# Mutating a nanobody against a Synergistota transcriptional regulator

The target was a DNA-binding transcriptional regulator from Synergistota, possibly a single domain of it.

Target sequence: MMDGEKRRYNILENLKQTSIPLSGSLLADAYGVSRQVIVQDIALLRAQKHDILSTNSGYILKIPSRPQRLFYVVHDDESILDELFTIVDLGGHIIDVQIQHPAYGNFAAMLNVRSRKDAEKLMESISSGRSRPLKNLTQNRHCHLVEAETEEDLNIIESELRRKGYLCD

Starting nanobody, numbered sequentially rather than by an antibody scheme: QVQLVETGGGLVQAGGSLRLSCATSGFNLRLSASGWYRQAPGKERELVASIESLGITKYADSVKGRFTISRDNAKNTISLEMNSLKPDDTAVYYCNIVKIFNPDNENWGQGTQVTVSS

This is the structural model for those sequences.
């Protein structure tokens, strides 16, 4: 059992590394404490001037932000790079990738893809292992939080992703 | 090609400890969620412990406080420390990885036997 100061540091790091709300029950389970202890931890972090919002789905760290939108995408593995290029070429900053899994739940990974160069680096890390060319084209669904300078930029990005057949909602 | 190899199983007396290790290759652990499952003869495979991309862990009620899952992204390993072992923990233990960009693909190891004698 780690002490409260170390636990609070770790909670803050969890909040910094995701855009998905983290529920009090999830944090309580992960750190082996009651939900009431998590509530107190959040209160102490707020007292230290961290801008943590409570939502009905959990806690998030508020950062001053430009417009953002979630894009639900589906496509084959060969199209991942074109999807990323499409977003960044139109001024999008791809914050993360998010999925739902029956056993592991909802989780995300920060991507911070702002350019074609970033997208290529990400593809190298995804492809670091070799796979036989076996297409699994069904259910490669995931979600990206994308930010852009304006809502109109996000509309343009959405239109182009839809035109290419990458959106599934 | 994704490869998962479990090691560390064996025979141990009740109350003893084992450390299982899953050596992984062919993907980026930072972009994945991982879990240890077990299957006793005649029973369904069950999730024992999981660690997702942010490092948040979950445990089955039957192992809470006794088992600890960990991940070392630099060494590409996922480990399960098992303490206070009971005969009921006897099973084949499997490592599982879900890649965030391809979550429907099944990525399982071949398993390692853990036998806890009374």
């Amino acid at each position: 059992m780690m002490d409260g100061e170390k636990r609070r540091y770790n909670i803050l790091e969890n909040l910094k590394q995701t855009s998905i709300p983290l529920s009090g029950s999830l944090l309580a389970d992960a750190y082996g404490v009651s939900r009431q202890v998590i509530v107190q931890d959040i209160a102490l972090l707020r007292a230290q001037k961290h801008d943590i919002l409570s939502t009905n789905s959990g806690y998030i760290l508020k950062i001053p932000s430009r417009p953002q939108r979630l894009f639900y995408v589906v496509h084959d593995d060969e199209s991942i790079l074109d999807e990323l290029f499409t977003i960044v070429d139109l001024g999008g900053h791809i914050i993360d990738v998010q999925i739902q899994h029956p056993a592991y739940g909802n989780f995300a990974a920060m991507l911070n893809v702002r350019s074609r160069k970033d997208a290529e680096k990400l593809m190298e890390s995804i492809s670091s292992g070799r796979s036989r060319p076996l297409k699994n084209l069904t259910q490669n669904r995931h979600c990206h939080l994308v930010e852009a300078e304006t809502e109109e930029d996000l509309n343009i990005i959405e239109s182009e992703l839809r035109r290419k057949g990458y959106l599934c909602d | 090609q994704v490869q998962l190899v479990e090691t560390g199983g064996g025979l141990v007396q009740a109350g003893g400890s084992l450390r299982l290790s899953c050596a992984t290759s062919g993907f980026n652990l930072r972009l994945s969620a991982s879990g240890w499952y077990r299957q006793a003869p005649g029973k369904e495979r069950e999730l024992v412990a999981s660690i997702e991309s942010l490092g948040i862990t979950k445990y089955a009620d039957s192992v809470k406080g006794r088992f600890t899952i960990s991940r070392d992204n630099a060494k590409n390993t996922i480990s399960l420390e098992m303490n206070s072992l009971k005969p009921d923990d006897t099973a084949v233990y499997y490592c599982n990885i879900v890649k965030i960009f391809n979550p429907d693909n099944e990525n399982w190891g071949q398993g390692t036997q853990v036998t806890v004698s009374s």

All structures and outcomes here were computed, and none was measured in an experiment.

## Round 1: S50F and I100E

Together, S50F and I100E in the binder weakened predicted binding. Binder S50 had rested against target Y104, and I100, in CDR3, against target V97, I99, F107 and A108. The variant could not be placed reliably. A charge probably suited that nonpolar patch poorly, although the bulkier F50 may have contributed.

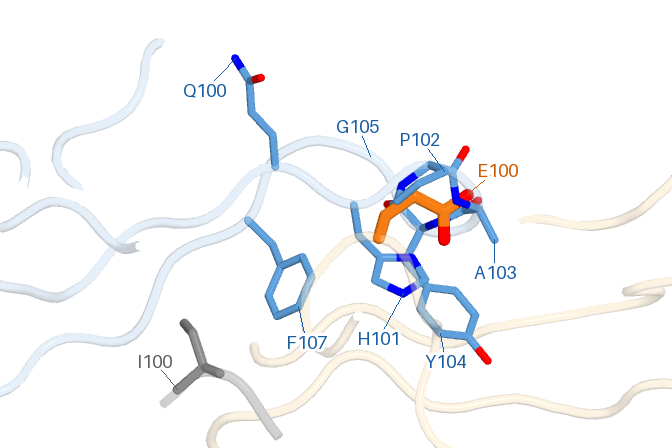
I100E overlaid on the parent pose near target H101, Y104 and F107, with the old side chain gray, the new one orange and target residues blue. The close-ups each come from a single predicted structure, whose polar contacts are dashed; only those that persist from model to model count as bonds in the text.

## Round 2: N96F and N105L

Introduced into the parent sequence, N96F and N105L produced a loss in computed binding. Binder N96 had hydrogen-bonded to target Y104, while N105 had no steady partner. No dependable pose emerged, but phenylalanine's inability to keep that bond was a plausible cause.

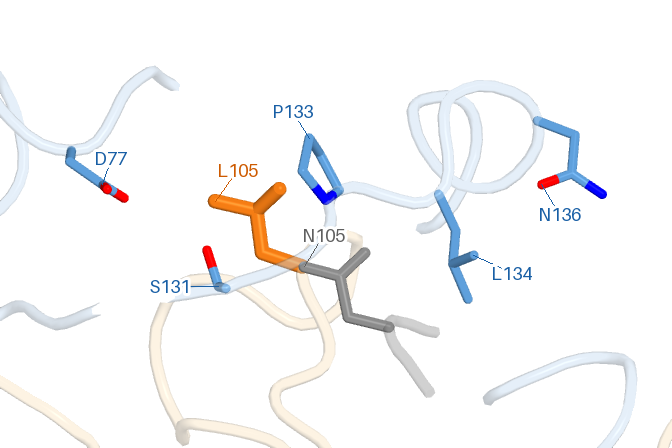
N105L, with target S131, P133, L134 and N136.

## Round 3: S32Y and I100L

The predicted consequence of S32Y and I100L was weakened binding. Binder S32 had only grazed target F107, whereas I100 lay across the target's nonpolar strands. With the variant's position uncertain, the added ring and the altered branching both remained suspects.

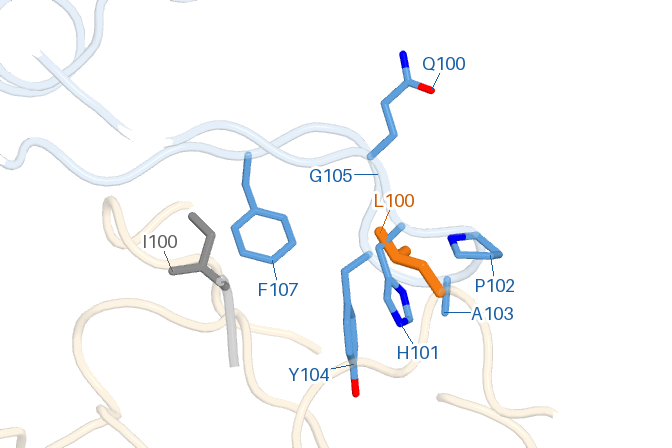
I100L overlaid on the parent pose near target H101, Y104 and F107.

## Round 4: S34F and F101W

With S34F and F101W in place, the variant was expected to bind less well than the parent sequence. Binder S34 had brushed target Y104, and F101 had nestled among residues including target V97, L111, L122 and I126. Either enlargement may have caused crowding, though no reliable pose showed it.

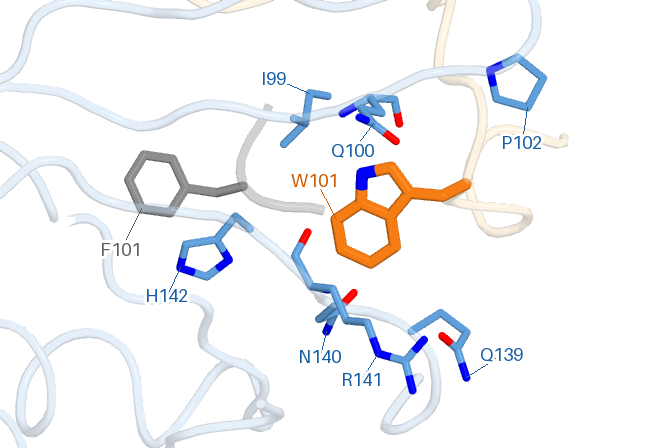
F101W overlaid on the parent pose near target I99, Q139 and N140.

## Round 5: S32F

As for S32F, the binder ended up binding worse in the model. The original CDR1 serine had sat at the edge of target F107, and the variant found no convincing placement. Alongside round 3, this single mutation suggested that position 32 tolerated aromatic rings poorly.

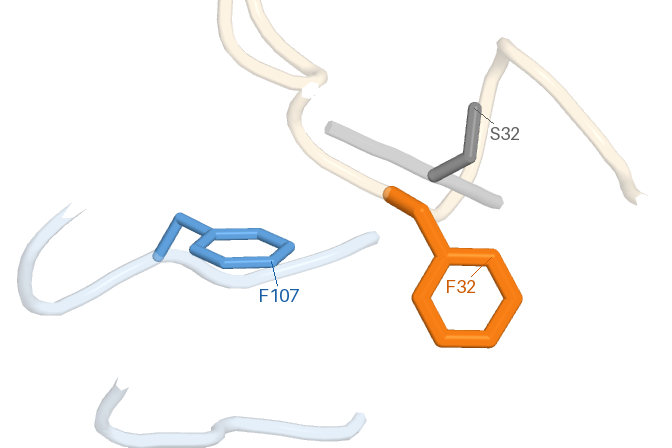
S32F overlaid on the parent pose beside target F107.

## Round 6: E52D and I56T

Modelled next were E52D and I56T, which appeared to leave binding about the same. The binder's shorter D52 still leaned on target F107. Binder position 56 exchanged nonpolar contact with target L22 and L26 for a hydrogen bond to target K6. The pose shifted, and binder Y37 lost its hydrogen bond to target Y104. Gains and losses may have cancelled, and neither mutation was kept.

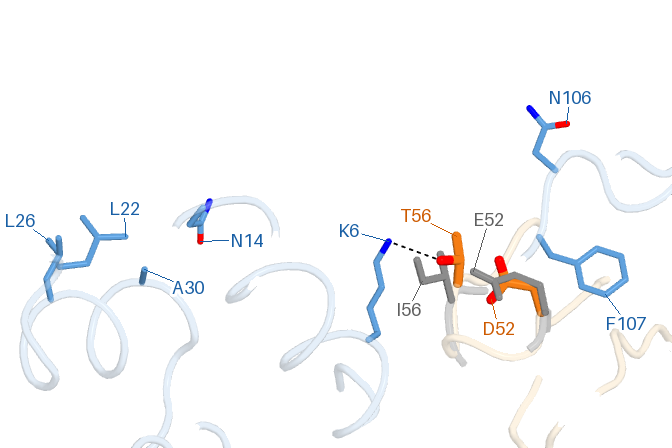
I56T and E52D, with target K6, L22, L26 and F107.

## Round 7: G35H

G35H in the binder left predicted binding essentially as it was. Glycine's backbone hydrogen bond to target Y104 gave way to histidine packing against that residue. Binder A33, Y37 and S50 lost interactions with Y104, while L54, V98 and I100 gained contacts along target F107 to A109. The trade seemed even, and the parent sequence stayed.

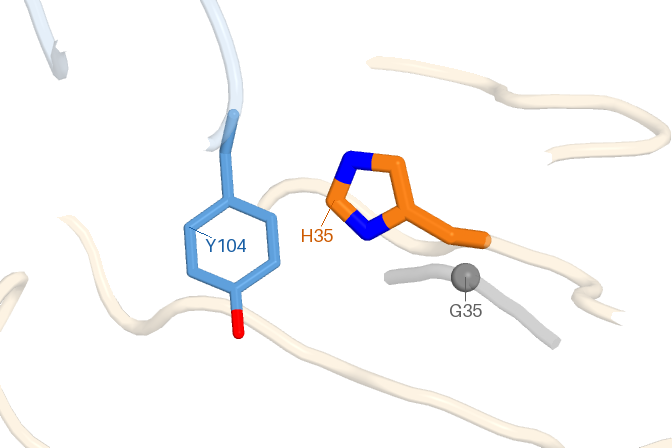
G35H beside target Y104.

## Round 8: S53R and I56R

Placed in the parent sequence, S53R and I56R lowered modelled binding. Binder S53 had hydrogen-bonded to the backbone of target A108, and I56 had touched target L22 and L26. Long, charged side chains may have fitted these sites badly, but there was no trustworthy pose to confirm this.

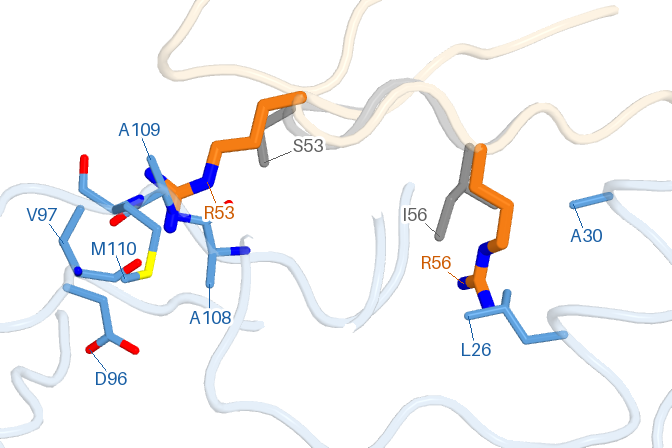
S53R and I56R overlaid on the parent pose near target L26, A108 and M110.

## Round 9: S53G

The computed consequence of S53G was strengthened binding. Glycine gave up serine's hydrogen bond to the backbone of target A108, but binder L54 settled against target A108 and A109, and framework L47 reached target Y104. Binder Y37, F101 and D104 lost interactions with target Y104, H144 and Q139, respectively. Removing the side chain perhaps let CDR2 lie closer along the target strand. This variant became the parent sequence.

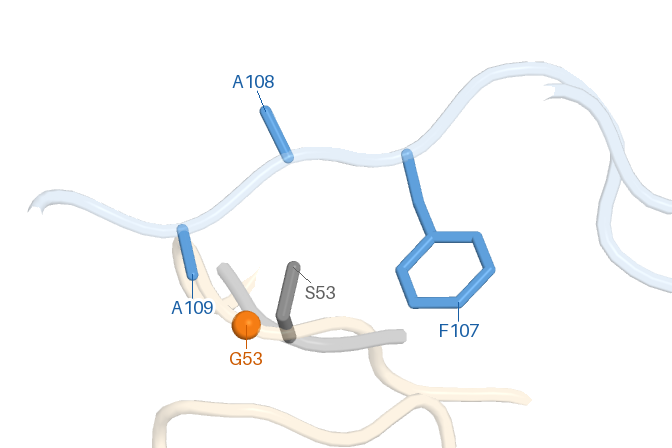
S53G, with target F107, A108 and A109.

## Round 10: K99E and N105Y

Once K99E and N105Y went in, the parent sequence was outperformed in predicted binding. Binder K99 had scarcely reached target S127, whereas E99 formed a salt bridge with target R130. Binder Y105 lightly touched target R132 and K135, where asparagine had made no lasting contact. Binder N96 lost a backbone hydrogen bond to target Y104. Reversing the charge plausibly suited this basic target loop, although neither mutation was tested alone. Both were carried forward.

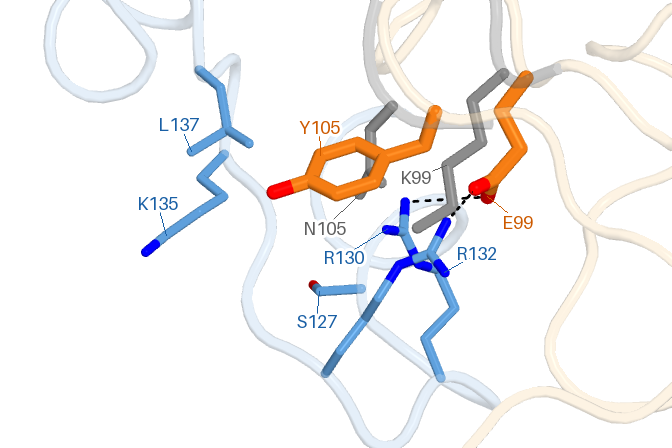
N105Y and K99E, with target S127, R130, R132 and K135.

## Round 11: E52D and L54R

With E52D and L54R, the binder ended up binding better in the model. Binder D52 stayed against target F107 and added a hydrogen bond to the backbone of target A108. Binder R54 preserved leucine's contacts with target A108 and M110, and both G53 and R54 now bonded to A108 backbone to backbone. Binder K58 gained a hydrogen bond to the backbone of target N106, and N96 recovered its backbone bond to target Y104.

Better pairing with the target strand seemed a likelier explanation than arginine's charge. Both mutations entered the parent sequence.

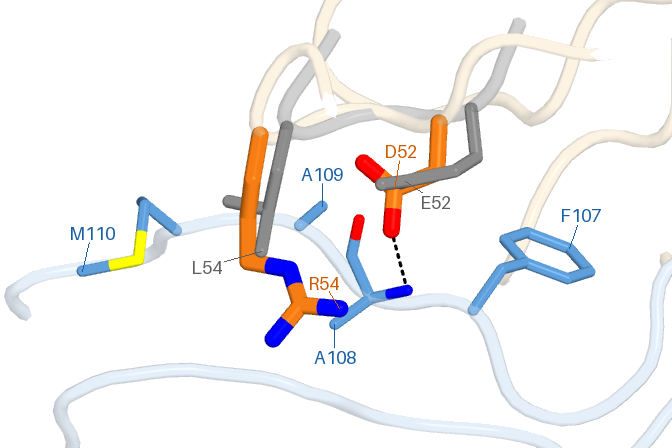
L54R and E52D, with target F107 to M110.

## Round 12: N96V and N107E

When modelled, N96V and N107E appeared to impair binding. Binder N96 had held target Y104 through packing and hydrogen bonds, but valine merely skimmed it. Binder E107 lost asparagine's hydrogen bond to target R132, and the salt bridge from binder E99 to that arginine also disappeared. An added acid thus did not guarantee a new charge pair. Either mutation could have been responsible, and both were dropped.

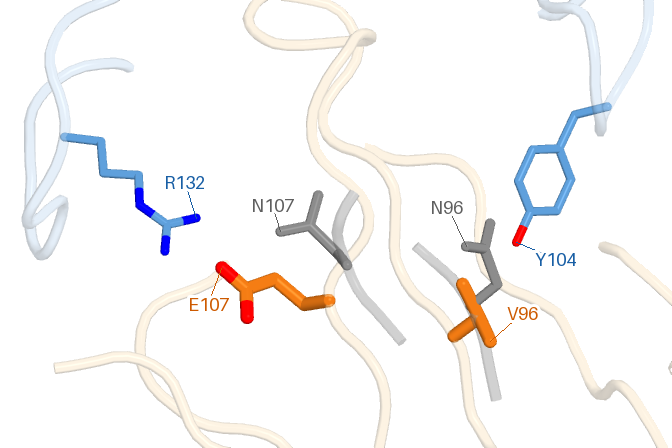
N96V and N107E, with target Y104 and R132.

## Round 13: G35S and K58R

G35S and K58R in the binder greatly weakened predicted binding. Binder G35 had hydrogen-bonded through its backbone to target Y104, and K58 to the backbones of target Y104 and N106. Neither replacement kept a steady contact, and binder A33, L47 and S50 also came away from Y104. Disruption around that tyrosine probably explained the large loss. Since histidine had been tolerated at position 35 earlier, size alone there was an unlikely cause.

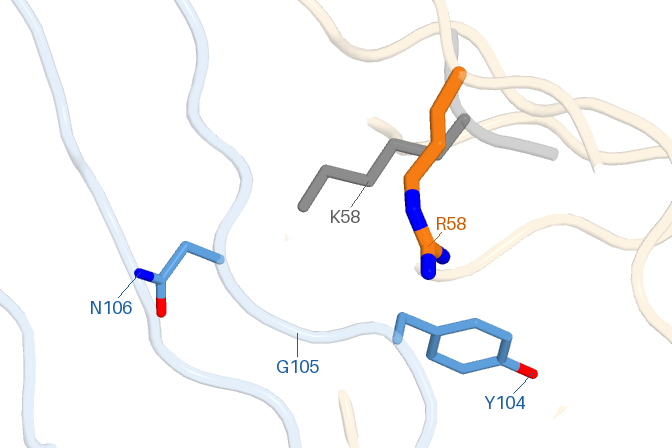
K58R, with target Y104, G105 and N106.

## Round 14: R54L and N102D

Introduced into the parent sequence, R54L and N102D produced little net change in computed binding. Binder L54 retained the backbone pairing with target A108, suggesting that this bond did not require arginine. Binder D102 traded contacts with target L134 and K135 for salt bridges to target R130 and R132, while binder E99 lost its own bridge to R132. The acids may have competed for one partner, and the parent sequence was retained.

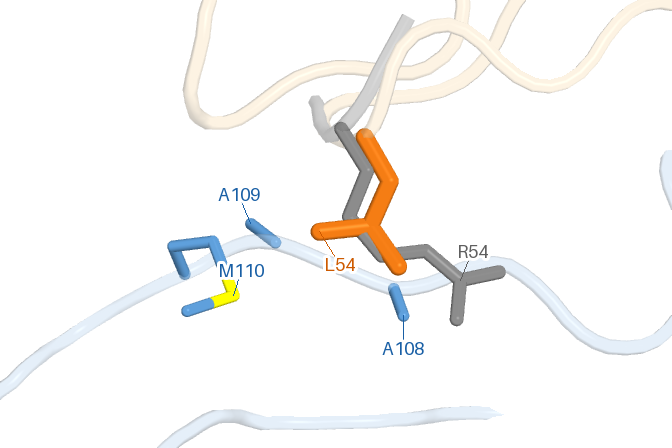
R54L, with target A108, A109 and M110.

## Round 15: S34F and I100A

The expected consequence of S34F and I100A was weaker binding. Binder F34 made only glancing contact with target Y104, as serine had. Binder I100 had covered target V97, Q98, I99, F107 and A108, a patch that alanine hardly reached. Lost nonpolar burial was a likely cause, though S34F was never tested alone.

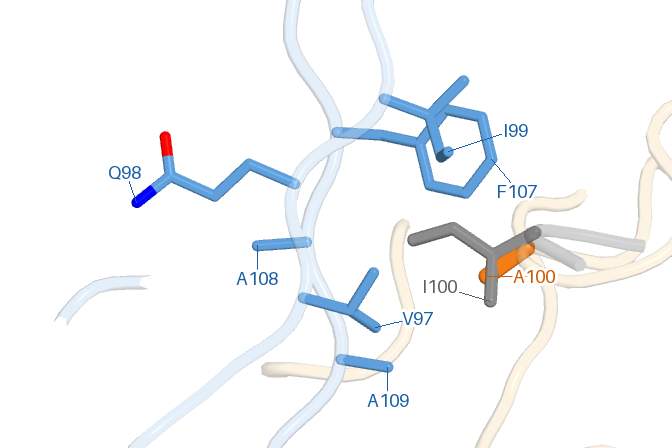
I100A, with target V97, Q98, I99, F107 and A108.

## What this target wants from a binder

The best design came from round 11 and carried E52D, S53G, L54R, K99E and N105Y. It was predicted to bind far better than the starting nanobody, with moderate confidence in its interface.

Final sequence: QVQLVETGGGLVQAGGSLRLSCATSGFNLRLSASGWYRQAPGKERELVASIDGRGITKYADSVKGRFTISRDNAKNTISLEMNSLKPDDTAVYYCNIVEIFNPDYENWGQGTQVTVSS

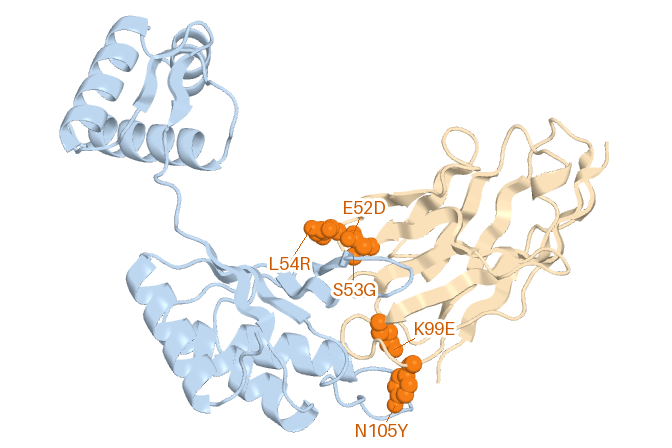
The final complex, with the target pale blue, the binder pale orange and the mutated side chains as orange spheres.

The predictions favored a binder that surrounded target Y104, using A33, Y37, L47, S50 and V98 for packing and G35, K58 and N96 for hydrogen bonds. On the target's nonpolar strands, they favored isoleucine at binder position 100 and phenylalanine at 101. Beside target A108, they favored aspartate at 52 and glycine at 53, with arginine or leucine at 54. Facing the basic loop around target R130 and R132, they favored an acid at 99 together with tyrosine at 105.

They disfavored aromatic rings at binder position 32. On the less certain evidence of paired mutations, they also argued against replacing I100 or N96, phenylalanine at 34, arginines at 53 and 56, and especially G35S combined with K58R.